# Mutating an antibody Fv against a DUF4258 protein

The target is a bacterial DUF4258 domain-containing protein.

Target sequence: MKHTHYFETDVLHRRPEIKLEWLEEAILYPDKKAVQENGRIRFWKWIDEAQKYLRVITLEDGETIHNAFFDRGFKR

Starting Fv, numbered sequentially along each chain: VH: EVKLLESGGGLVKPGGSLKLSCTASGITVSKNAMSWVRQIPEKRLEWVASILVSGKTNYPDSVAGRFTISRDNVRNILYLQMSSLRSEDTALYYCARFHPINYWGQGTLVTVSS VL: DIVMTQAAFSNPVTLGTSASISCRSTKSLEIGPGVNNLYWYLQKPGQSPQLLIYQGSKRASGVPNRFSSSGSGTDFTLRISRVEAEDVGVYYCAQQLKRRLTFGGGTKLEIK

This is the structural model for those sequences.
């Protein structure tokens, strides 16, 4: 999986609990998607292990991971 | 340039087994979700297996329990182990990069016949 | 499983004119505002399928802008403006909800 320098050097250090398999599941099998104004893509996936929605944000290619966090405000 | 080359197809009797290989170059099978898709000539495409970067696998009900997707990450090869083959498994089998499926091999033909 | 339905043939078209290919799904493919889990592939004679459209409307790399997809939910249309001889082949729609990929039966584009 591709990811930005920001994701590798910042996000992973701040959120070590996020498993790489959850990132892949969110991108390949999202529950919801949205395109941001800047062209980046948001993916949401319910994570059974965490009982929370994970938001993954990629660049406009839909593949390069830029950010990820549990989105407590997301409603299906 | 991404190249996917399938091999291992052939004629096999019902109930038999066959292992397909997909040699990849320009793409790393351990860093991409990969799949097998089959096609009966002049008929619809049917997805039959996927393997994720995590190693998790998915199969449709039509082949679940009979087909196993796997990979050799050192040699950069994707496999499809098929068992309990039936006549309806006769098809051209493609190796592909999964989601989006945007790189396909040329296919290897499997014929299941008495 | 979500069933994807296409007519087996399009109406034959004259080179340089437009063609439309329809696809219907048994369940909504909408997954976000303006985003549908819908893909289009072209299989030219003697070749492997190639990706044309993903996310319902985005063209894959190298696909000319005369290919476009519209629709939402359960009904989708691939439009090909200014049809060229190289566009001959079978067009498949596909979806990937719930970890299951299913393809339509394919629509053959014919030139007069």
């Amino acid at each position: 999986m591709k990811h930005t320098h920001y994701f590798e050097t910042d996000v992973l250090h701040r959120r070590p609990e996020i498993k790489l398999e959850w990132l892949e599941e969110a991108i390949l099998y999202p529950d919801k998607k949205a395109v941001q104004e800047n062209g980046r893509i948001r993916f949401w996936k319910w994570i059974d292990e965490a009982q929370k929605y994970l938001r993954v944000i990629t660049l406009e290619d839909g593949e390069t991971i830029h950010n990820a966090f549990f989105d407590r405000g997301f409603k299906r | 340039e991404v190249k996917l080359l399938e091999s291992g197809g052939g004629l096999v009797k019902p109930g038999g087994s066959l292992k397909l290989s997909c040699t990849a170059s320009g793409i790393t099978v351990s860093k991409n979700a990969m799949s097998w898709v089959r096609q009966i000539p002049e008929k619809r495409l049917e997805w039959v297996a996927s393997i994720l970067v995590s190693g998790k696998t998915n199969y449709p009900d039509s082949v679940a329990g009979r087909f196993t997707i796997s990979r050799d990450n050192v040699r950069n090869i994707l496999y499809l182990q098929m068992s309990s083959l039936r006549s309806e498994d006769t098809a051209l089998y493609y190796c592909a990069r999964f989601h989006p499926i945007n790189y396909w091999g040329q296919g290897t033909l499997v014929t299941v016949s008495s | 499983d979500i069933v994807m339905t296409q007519a087996a043939f399009s109406n034959p078209v004259t080179l340089g004119t437009s063609a439309s290919i329809s696809c219907r799904s048994t369940k909504s493919l909408e997954i976000g505002p303006g985003v549908n889990n819908l893909y289009w592939y072209l299989q030219k004679p003697g070749q492997s399928p190639q990706l044309l459209i993903y996310q319902g409307s985005k063209r894959a790399s190298g696909v000319p802008n005369r290919f476009s997809s519209s629709g939402s939910g359960t009904d989708f249309t691939l439009r090909i403006s200014r049809v060229e001889a190289e566009d001959v082949g079978v067009y498949y729609c596909a979806q990937q909800l719930k970890r299951r990929l299913t393809f339509g039966g394919g629509t053959k584009l014919e030139i007069k």

All structures and binding outcomes here are computed predictions, not experimental measurements.

## VL Q55E/R99V

Consider VL Q55E/R99V. Does it raise, lower, or preserve predicted binding? It roughly preserves it, and the starting design remains the current lead. In CDR-L2, E55 turns a glancing contact with target K33 into a salt bridge. In CDR-L3, V99 still rests against target Y29 and escapes the like charge of target K45, but surrenders a salt bridge to target E25. Several VH contacts also disappear, so gains and losses may cancel.

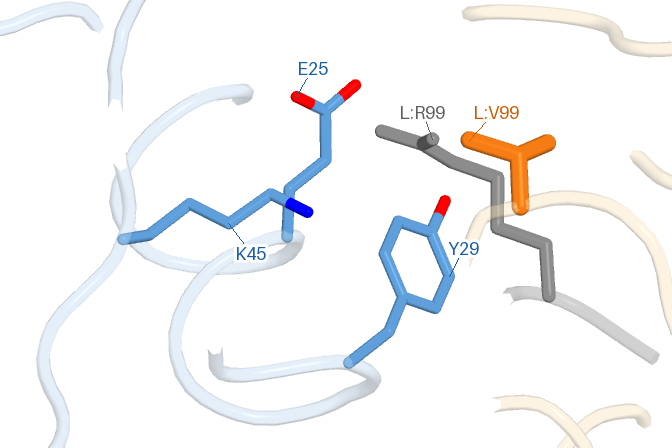
VL R99V beside target E25, Y29 and K45, with the old side chain gray, the new orange and target residues blue. Each close-up shows one of several predicted models, with close polar atoms joined by dashes; some don't hold up in repeat predictions, and the text doesn't count them.

## VL P33G

Is VL P33G a predicted upgrade? No, a downgrade. Proline and glycine both merely graze target K33, yet VH L52, N58 and F98 lose their contacts with target Y29. Proline's rigidity may help by holding CDR-L1 in shape.

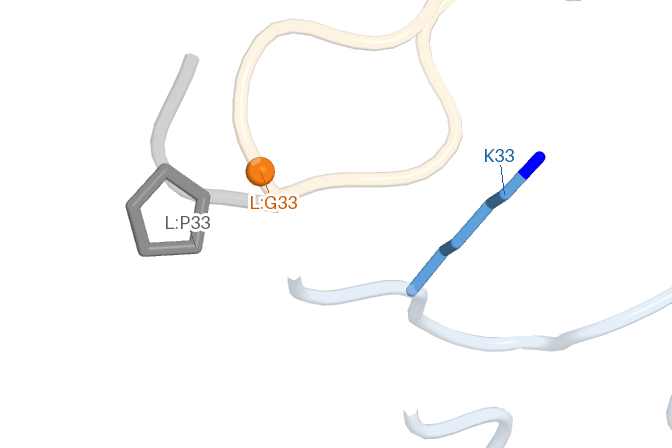
VL P33G beside target K33.

## VH V53R with VL Q96V

Is VH V53R with VL Q96V predicted to harm or help the complex? To harm it. In CDR-H2, R53 keeps its backbone hydrogen bond to target E24 but packs against target M1 instead. In CDR-L3, V96 trades a hydrogen bond to target L28's backbone for packing against target Y29, which VH L52 and N58 release. Either mutation could be responsible.

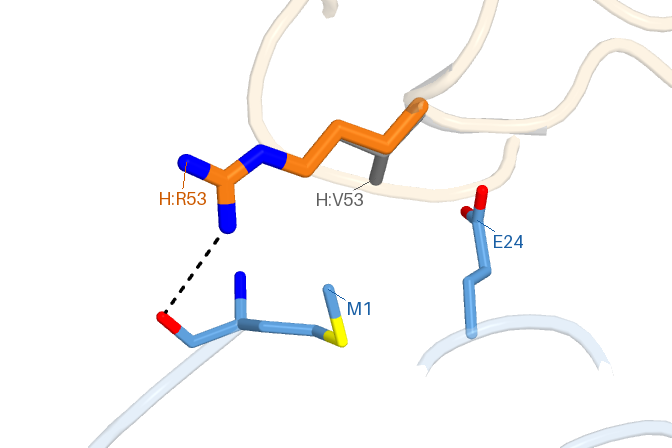
VH V53R beside target M1 and E24.

## VL I31M/R99K

Does VL I31M/R99K raise, lower, or preserve predicted binding? It raises it, making this variant the current lead. In CDR-L1, M31 keeps the backbone-to-backbone hydrogen bond with target K33 and extends its packing to target P30 and D31. K99 retains arginine's contacts with target E25 and Y29 without crowding the positive target K45. Either change could account for the gain.

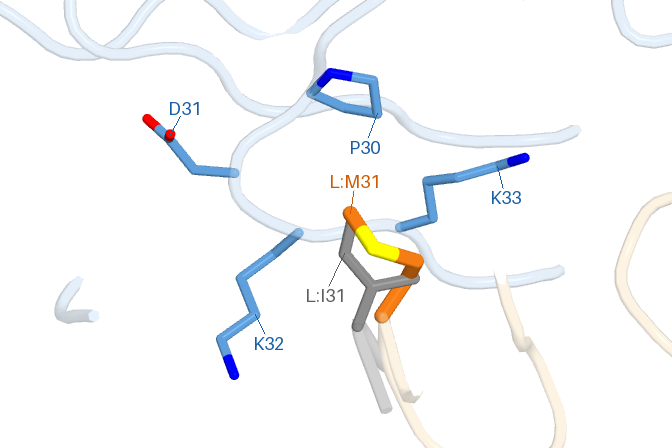
VL I31M beside target P30, D31, K32 and K33.

## VH L52Y/H99N

Is VH L52Y/H99N an upgrade in the predictions? No, a large downgrade. In CDR-H2, Y52 preserves leucine's packing and adds a hydrogen bond to target Y29. In CDR-H3, N99 replaces packing against target I27 with a hydrogen bond to its backbone, while VL Q96 loses its bond to target L28. Polar groups may be a poor exchange on this largely hydrophobic patch.

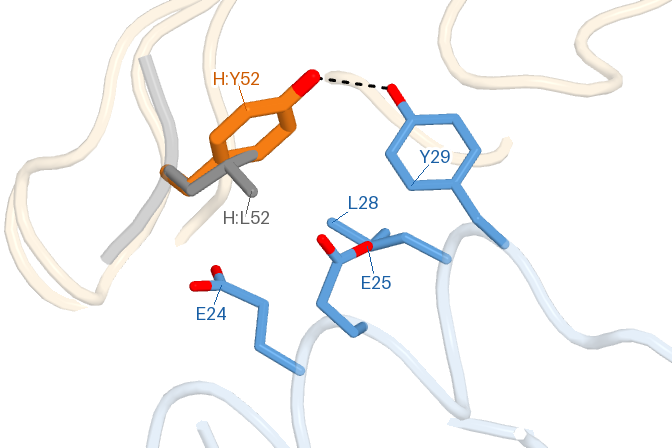
VH L52Y beside target E24, E25, L28 and Y29.

## VL M31I/K99F

Is VL M31I/K99F harmful or helpful to the modelled complex? Very harmful. The Fv no longer docks with any confidence, so there are no new contacts to read. Isoleucine served at VL 31 in the starting design, so suspicion falls on phenylalanine, which cannot form a salt bridge with target E25.

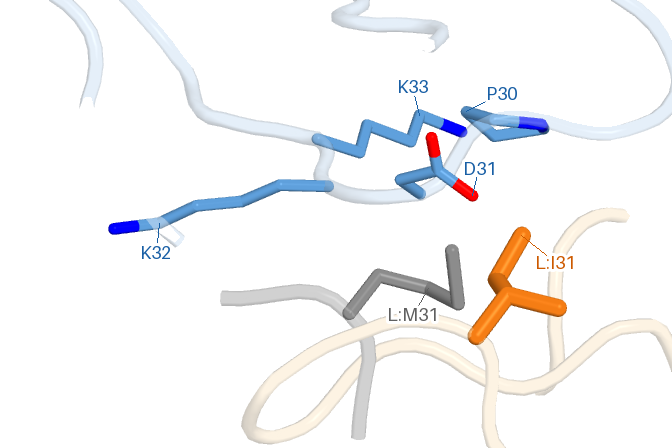
VL M31I beside target P30, D31, K32 and K33.

## VL M31L/Q96L

Consider VL M31L/Q96L. Does predicted binding rise, fall, or hold? It rises, and this becomes the current lead. L31 gives up target P30 and D31 but holds target K33, which gains a hydrogen bond from VL Q55. L96 exchanges the bond to target L28 for packing against target Y29. Leucine plausibly suits that aromatic ring, though the two mutations cannot be credited separately.

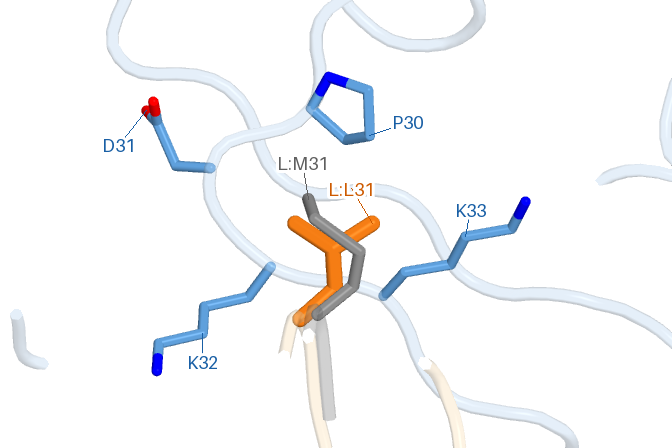
VL M31L beside target P30, D31, K32 and K33.

## VH R97G with VL L31I

Is VH R97G with VL L31I a predicted upgrade? No, a steep downgrade. Glycine removes the CDR-H3 salt bridge to target E63, and VL Q55 stops packing against target K33. VL I31 makes the same contacts as leucine, so losing arginine, perhaps along with the loop's shape, is the likelier cause.

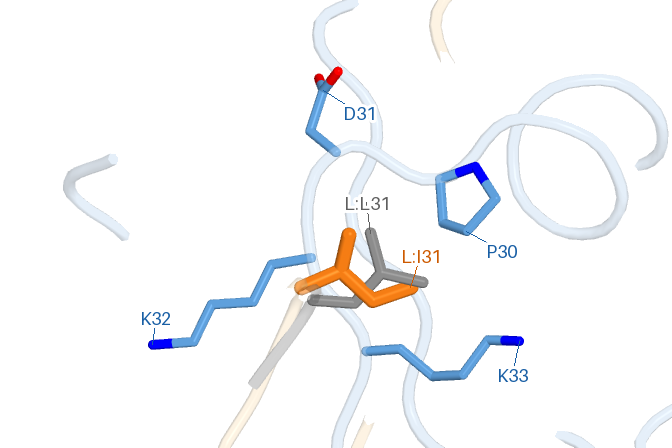
VL L31I beside target P30, D31, K32 and K33.

## VH L52Y with VL K99R

Does VH L52Y with VL K99R harm or help the predicted complex? It harms it, and both mutations are dropped. Y52 gains packing and a hydrogen bond with target Y29, and R99 matches lysine's contacts, but VH K56 loses its salt bridge to target E25. The bulkier tyrosine may disturb its CDR-H2 neighbours.

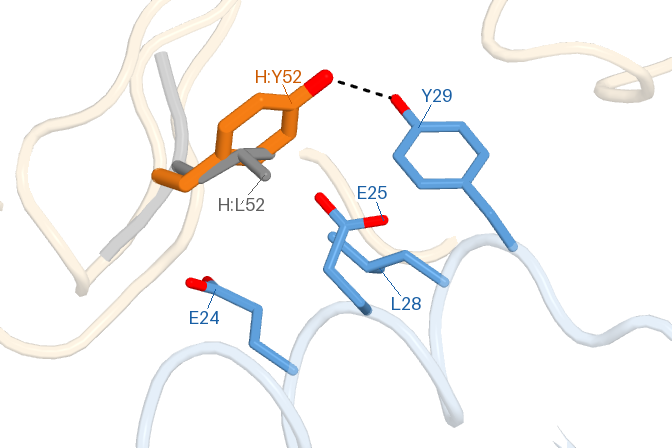
VH L52Y beside target E24, E25, L28 and Y29.

## VH P100H

Does VH P100H raise, lower, or preserve predicted binding? It raises it, and the variant becomes the current lead. Neither residue touches the target consistently, so contacts do not explain the gain. Removing proline may let CDR-H3 settle differently.

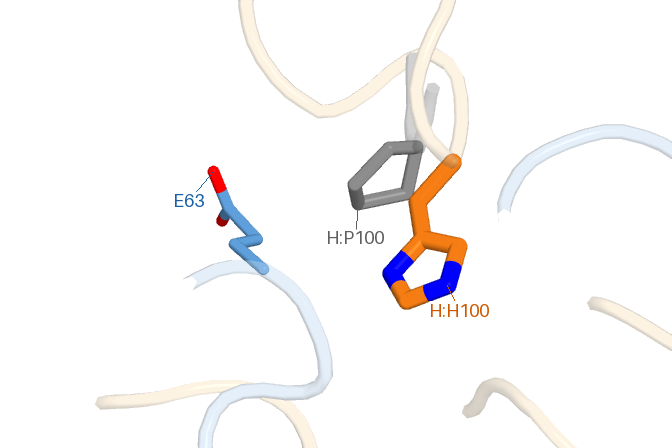
VH P100H near target E63.

## VL G32Q/L96F

Is VL G32Q/L96F an upgrade by prediction? No, a large downgrade. In CDR-L1, Q32 packs against target K33 and A34, where glycine hardly reached, but VL L31 and Q55 lose their hydrogen bonds to target K33. F96 only brushes target Y29, and VH K56 loses a salt bridge to target E21. The new packing seems to cost more than it brings.

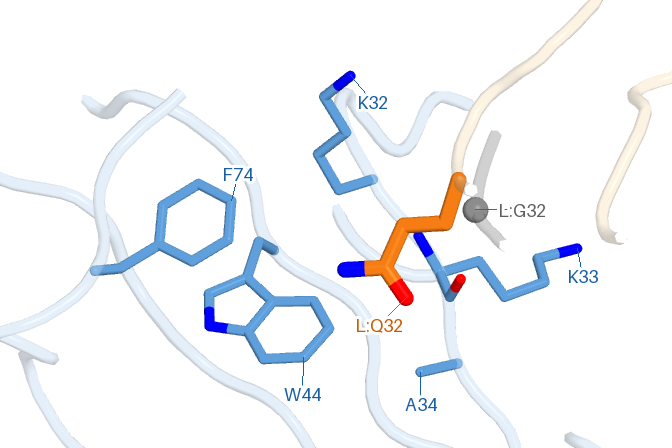
VL G32Q with target K32, K33, A34, W44 and F74.

## VL G32N/L96M

Is VL G32N/L96M predicted to be harmful or helpful? Very harmful. N32 skims target K33 and A34, and M96 has little hold on target Y29. VL L31 picks up target K32 but again loses its backbone bond to target K33. The repetition suggests that glycine lets the loop meet this target strand, although VL 96 changes both times too.

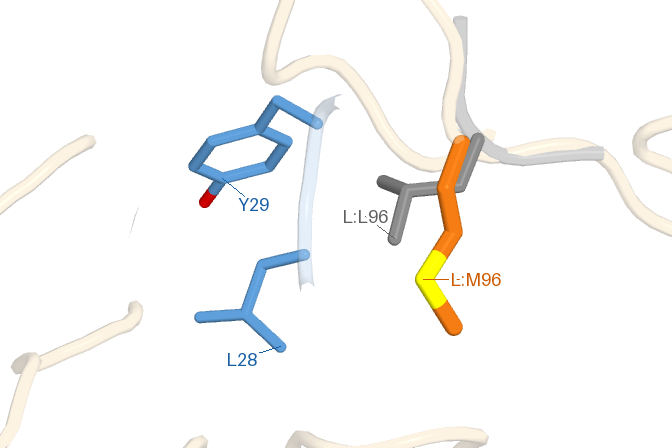
VL L96M beside target L28 and Y29.

## VH K56G/R97Y

Consider VH K56G/R97Y. Does it raise, lower, or preserve predicted binding? It lowers it sharply, leaving no reliable binding arrangement. In the current lead, K56 forms salt bridges with target E21 and E25 on a helix, and R97 with target E63 in a loop. Removing both positive charges probably leaves this acidic surface with too few partners.

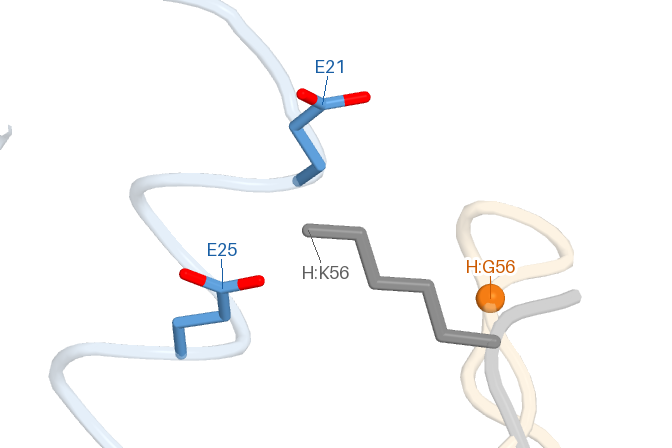
VH K56G beside target E21 and E25.

## VL K98R/K99R

Is VL K98R/K99R a predicted upgrade? No, more of a sidegrade, so the current lead stays. Neither residue at 98 engages the target steadily. R99 keeps target E25 and Y29 but approaches target K45, and VH K56 releases target E21. With the charges preserved, these differences appear to matter little.

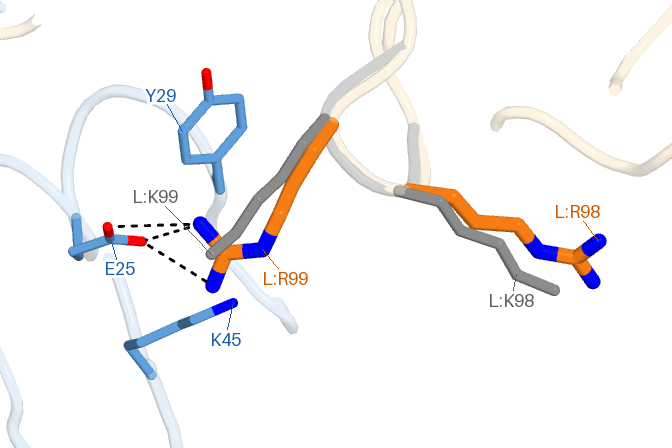
VL K98R/K99R with target E25, Y29 and K45.

## VH V53R/H99T

Is VH V53R/H99T harmful or helpful to the computed complex? Very harmful. R53 keeps its backbone bond to target E24 but moves its packing to target M1 and L20. The smaller T99 retains target E63 and loses target L28. The Fv shifts, and VL K99's salt bridge to target E25 breaks. Both mutations remove packing that may seat the Fv on the helix.

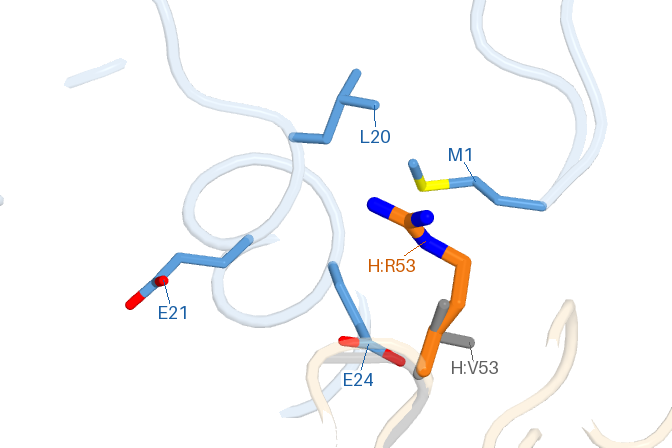
VH V53R beside target M1, L20, E21 and E24.

## VL L96E

Does VL L96E raise, lower, or preserve predicted binding? It lowers it greatly. Glutamate scarcely meets target Y29, where leucine packed. VH H99 loses target E63, and a new hydrogen bond from VL K58 to target E60's backbone does not compensate. A negative charge probably fits badly beside a hydrophobic patch bordered by glutamates.

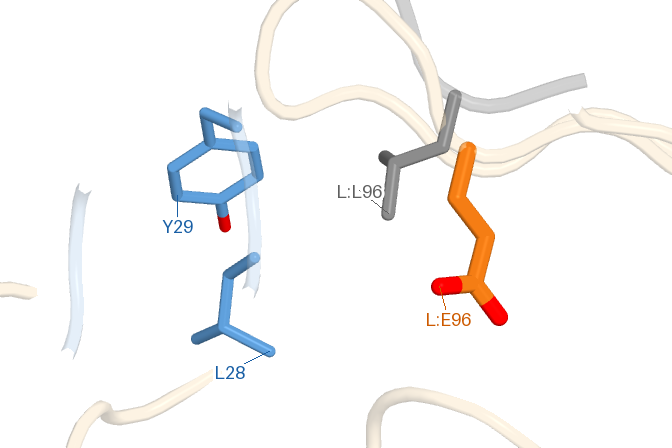
VL L96E beside target L28 and Y29.

## VH S54F with VL L96Y

Is VH S54F with VL L96Y a predicted upgrade? No, a downgrade. In CDR-H2, F54 keeps the backbone bond to target E24 and adds packing against target M1, L20, E21 and E24. However, Y96 only grazes target L28 and Y29, and VH K56 loses target E21. Those losses may outweigh the added surface.

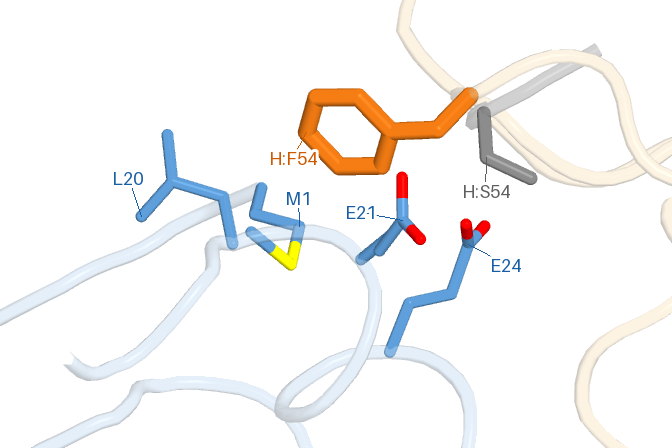
VH S54F beside target M1, L20, E21 and E24.

## What the target wants

The best design carries VH P100H and VL I31L/Q96L/R99K. Its interface is confidently modelled, and it is predicted to bind far better than the starting design.

Final Fv: VH: EVKLLESGGGLVKPGGSLKLSCTASGITVSKNAMSWVRQIPEKRLEWVASILVSGKTNYPDSVAGRFTISRDNVRNILYLQMSSLRSEDTALYYCARFHHINYWGQGTLVTVSS VL: DIVMTQAAFSNPVTLGTSASISCRSTKSLELGPGVNNLYWYLQKPGQSPQLLIYQGSKRASGVPNRFSSSGSGTDFTLRISRVEAEDVGVYYCAQLLKKRLTFGGGTKLEIK

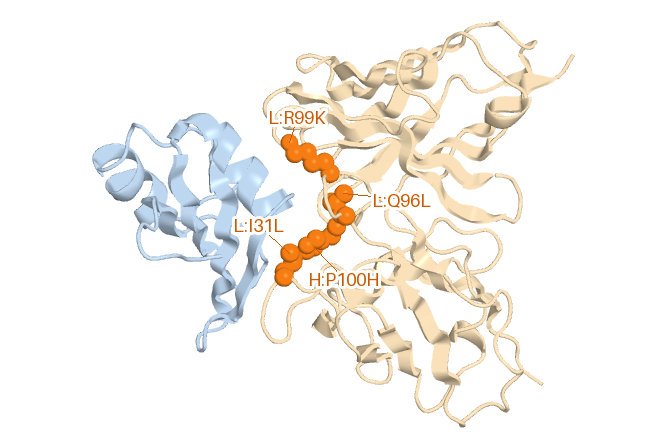
The final complex, with the target pale blue, the Fv pale orange and side chains that differ from the start as orange spheres.

The predictions favor positive side chains facing the target's glutamates: VH K56 for E21 and E25, VL K99 (or arginine) for E25, and VH R97 for E63. They favor close packing over target L28 and Y29 from VH L52, F98 and H99 and VL L96. Leucine fares best among the residues tried at VL 96, though only glutamate is tested alone.

Backbone hydrogen bonds hold the edges, from VH V53 and S54 to target E24, VH K31 to target M1, and VL L31 to target K33, which VL V35 and Q55 also contact. Keeping VL G32 and P33 and replacing VH P100 with histidine are favored, probably for loop shape.

The predictions argue against a negative charge at VL 96 and, from paired mutations only, against stripping the positive charges or adding bulk at VH 52–54 or VL 32. New contacts often come at the expense of established ones.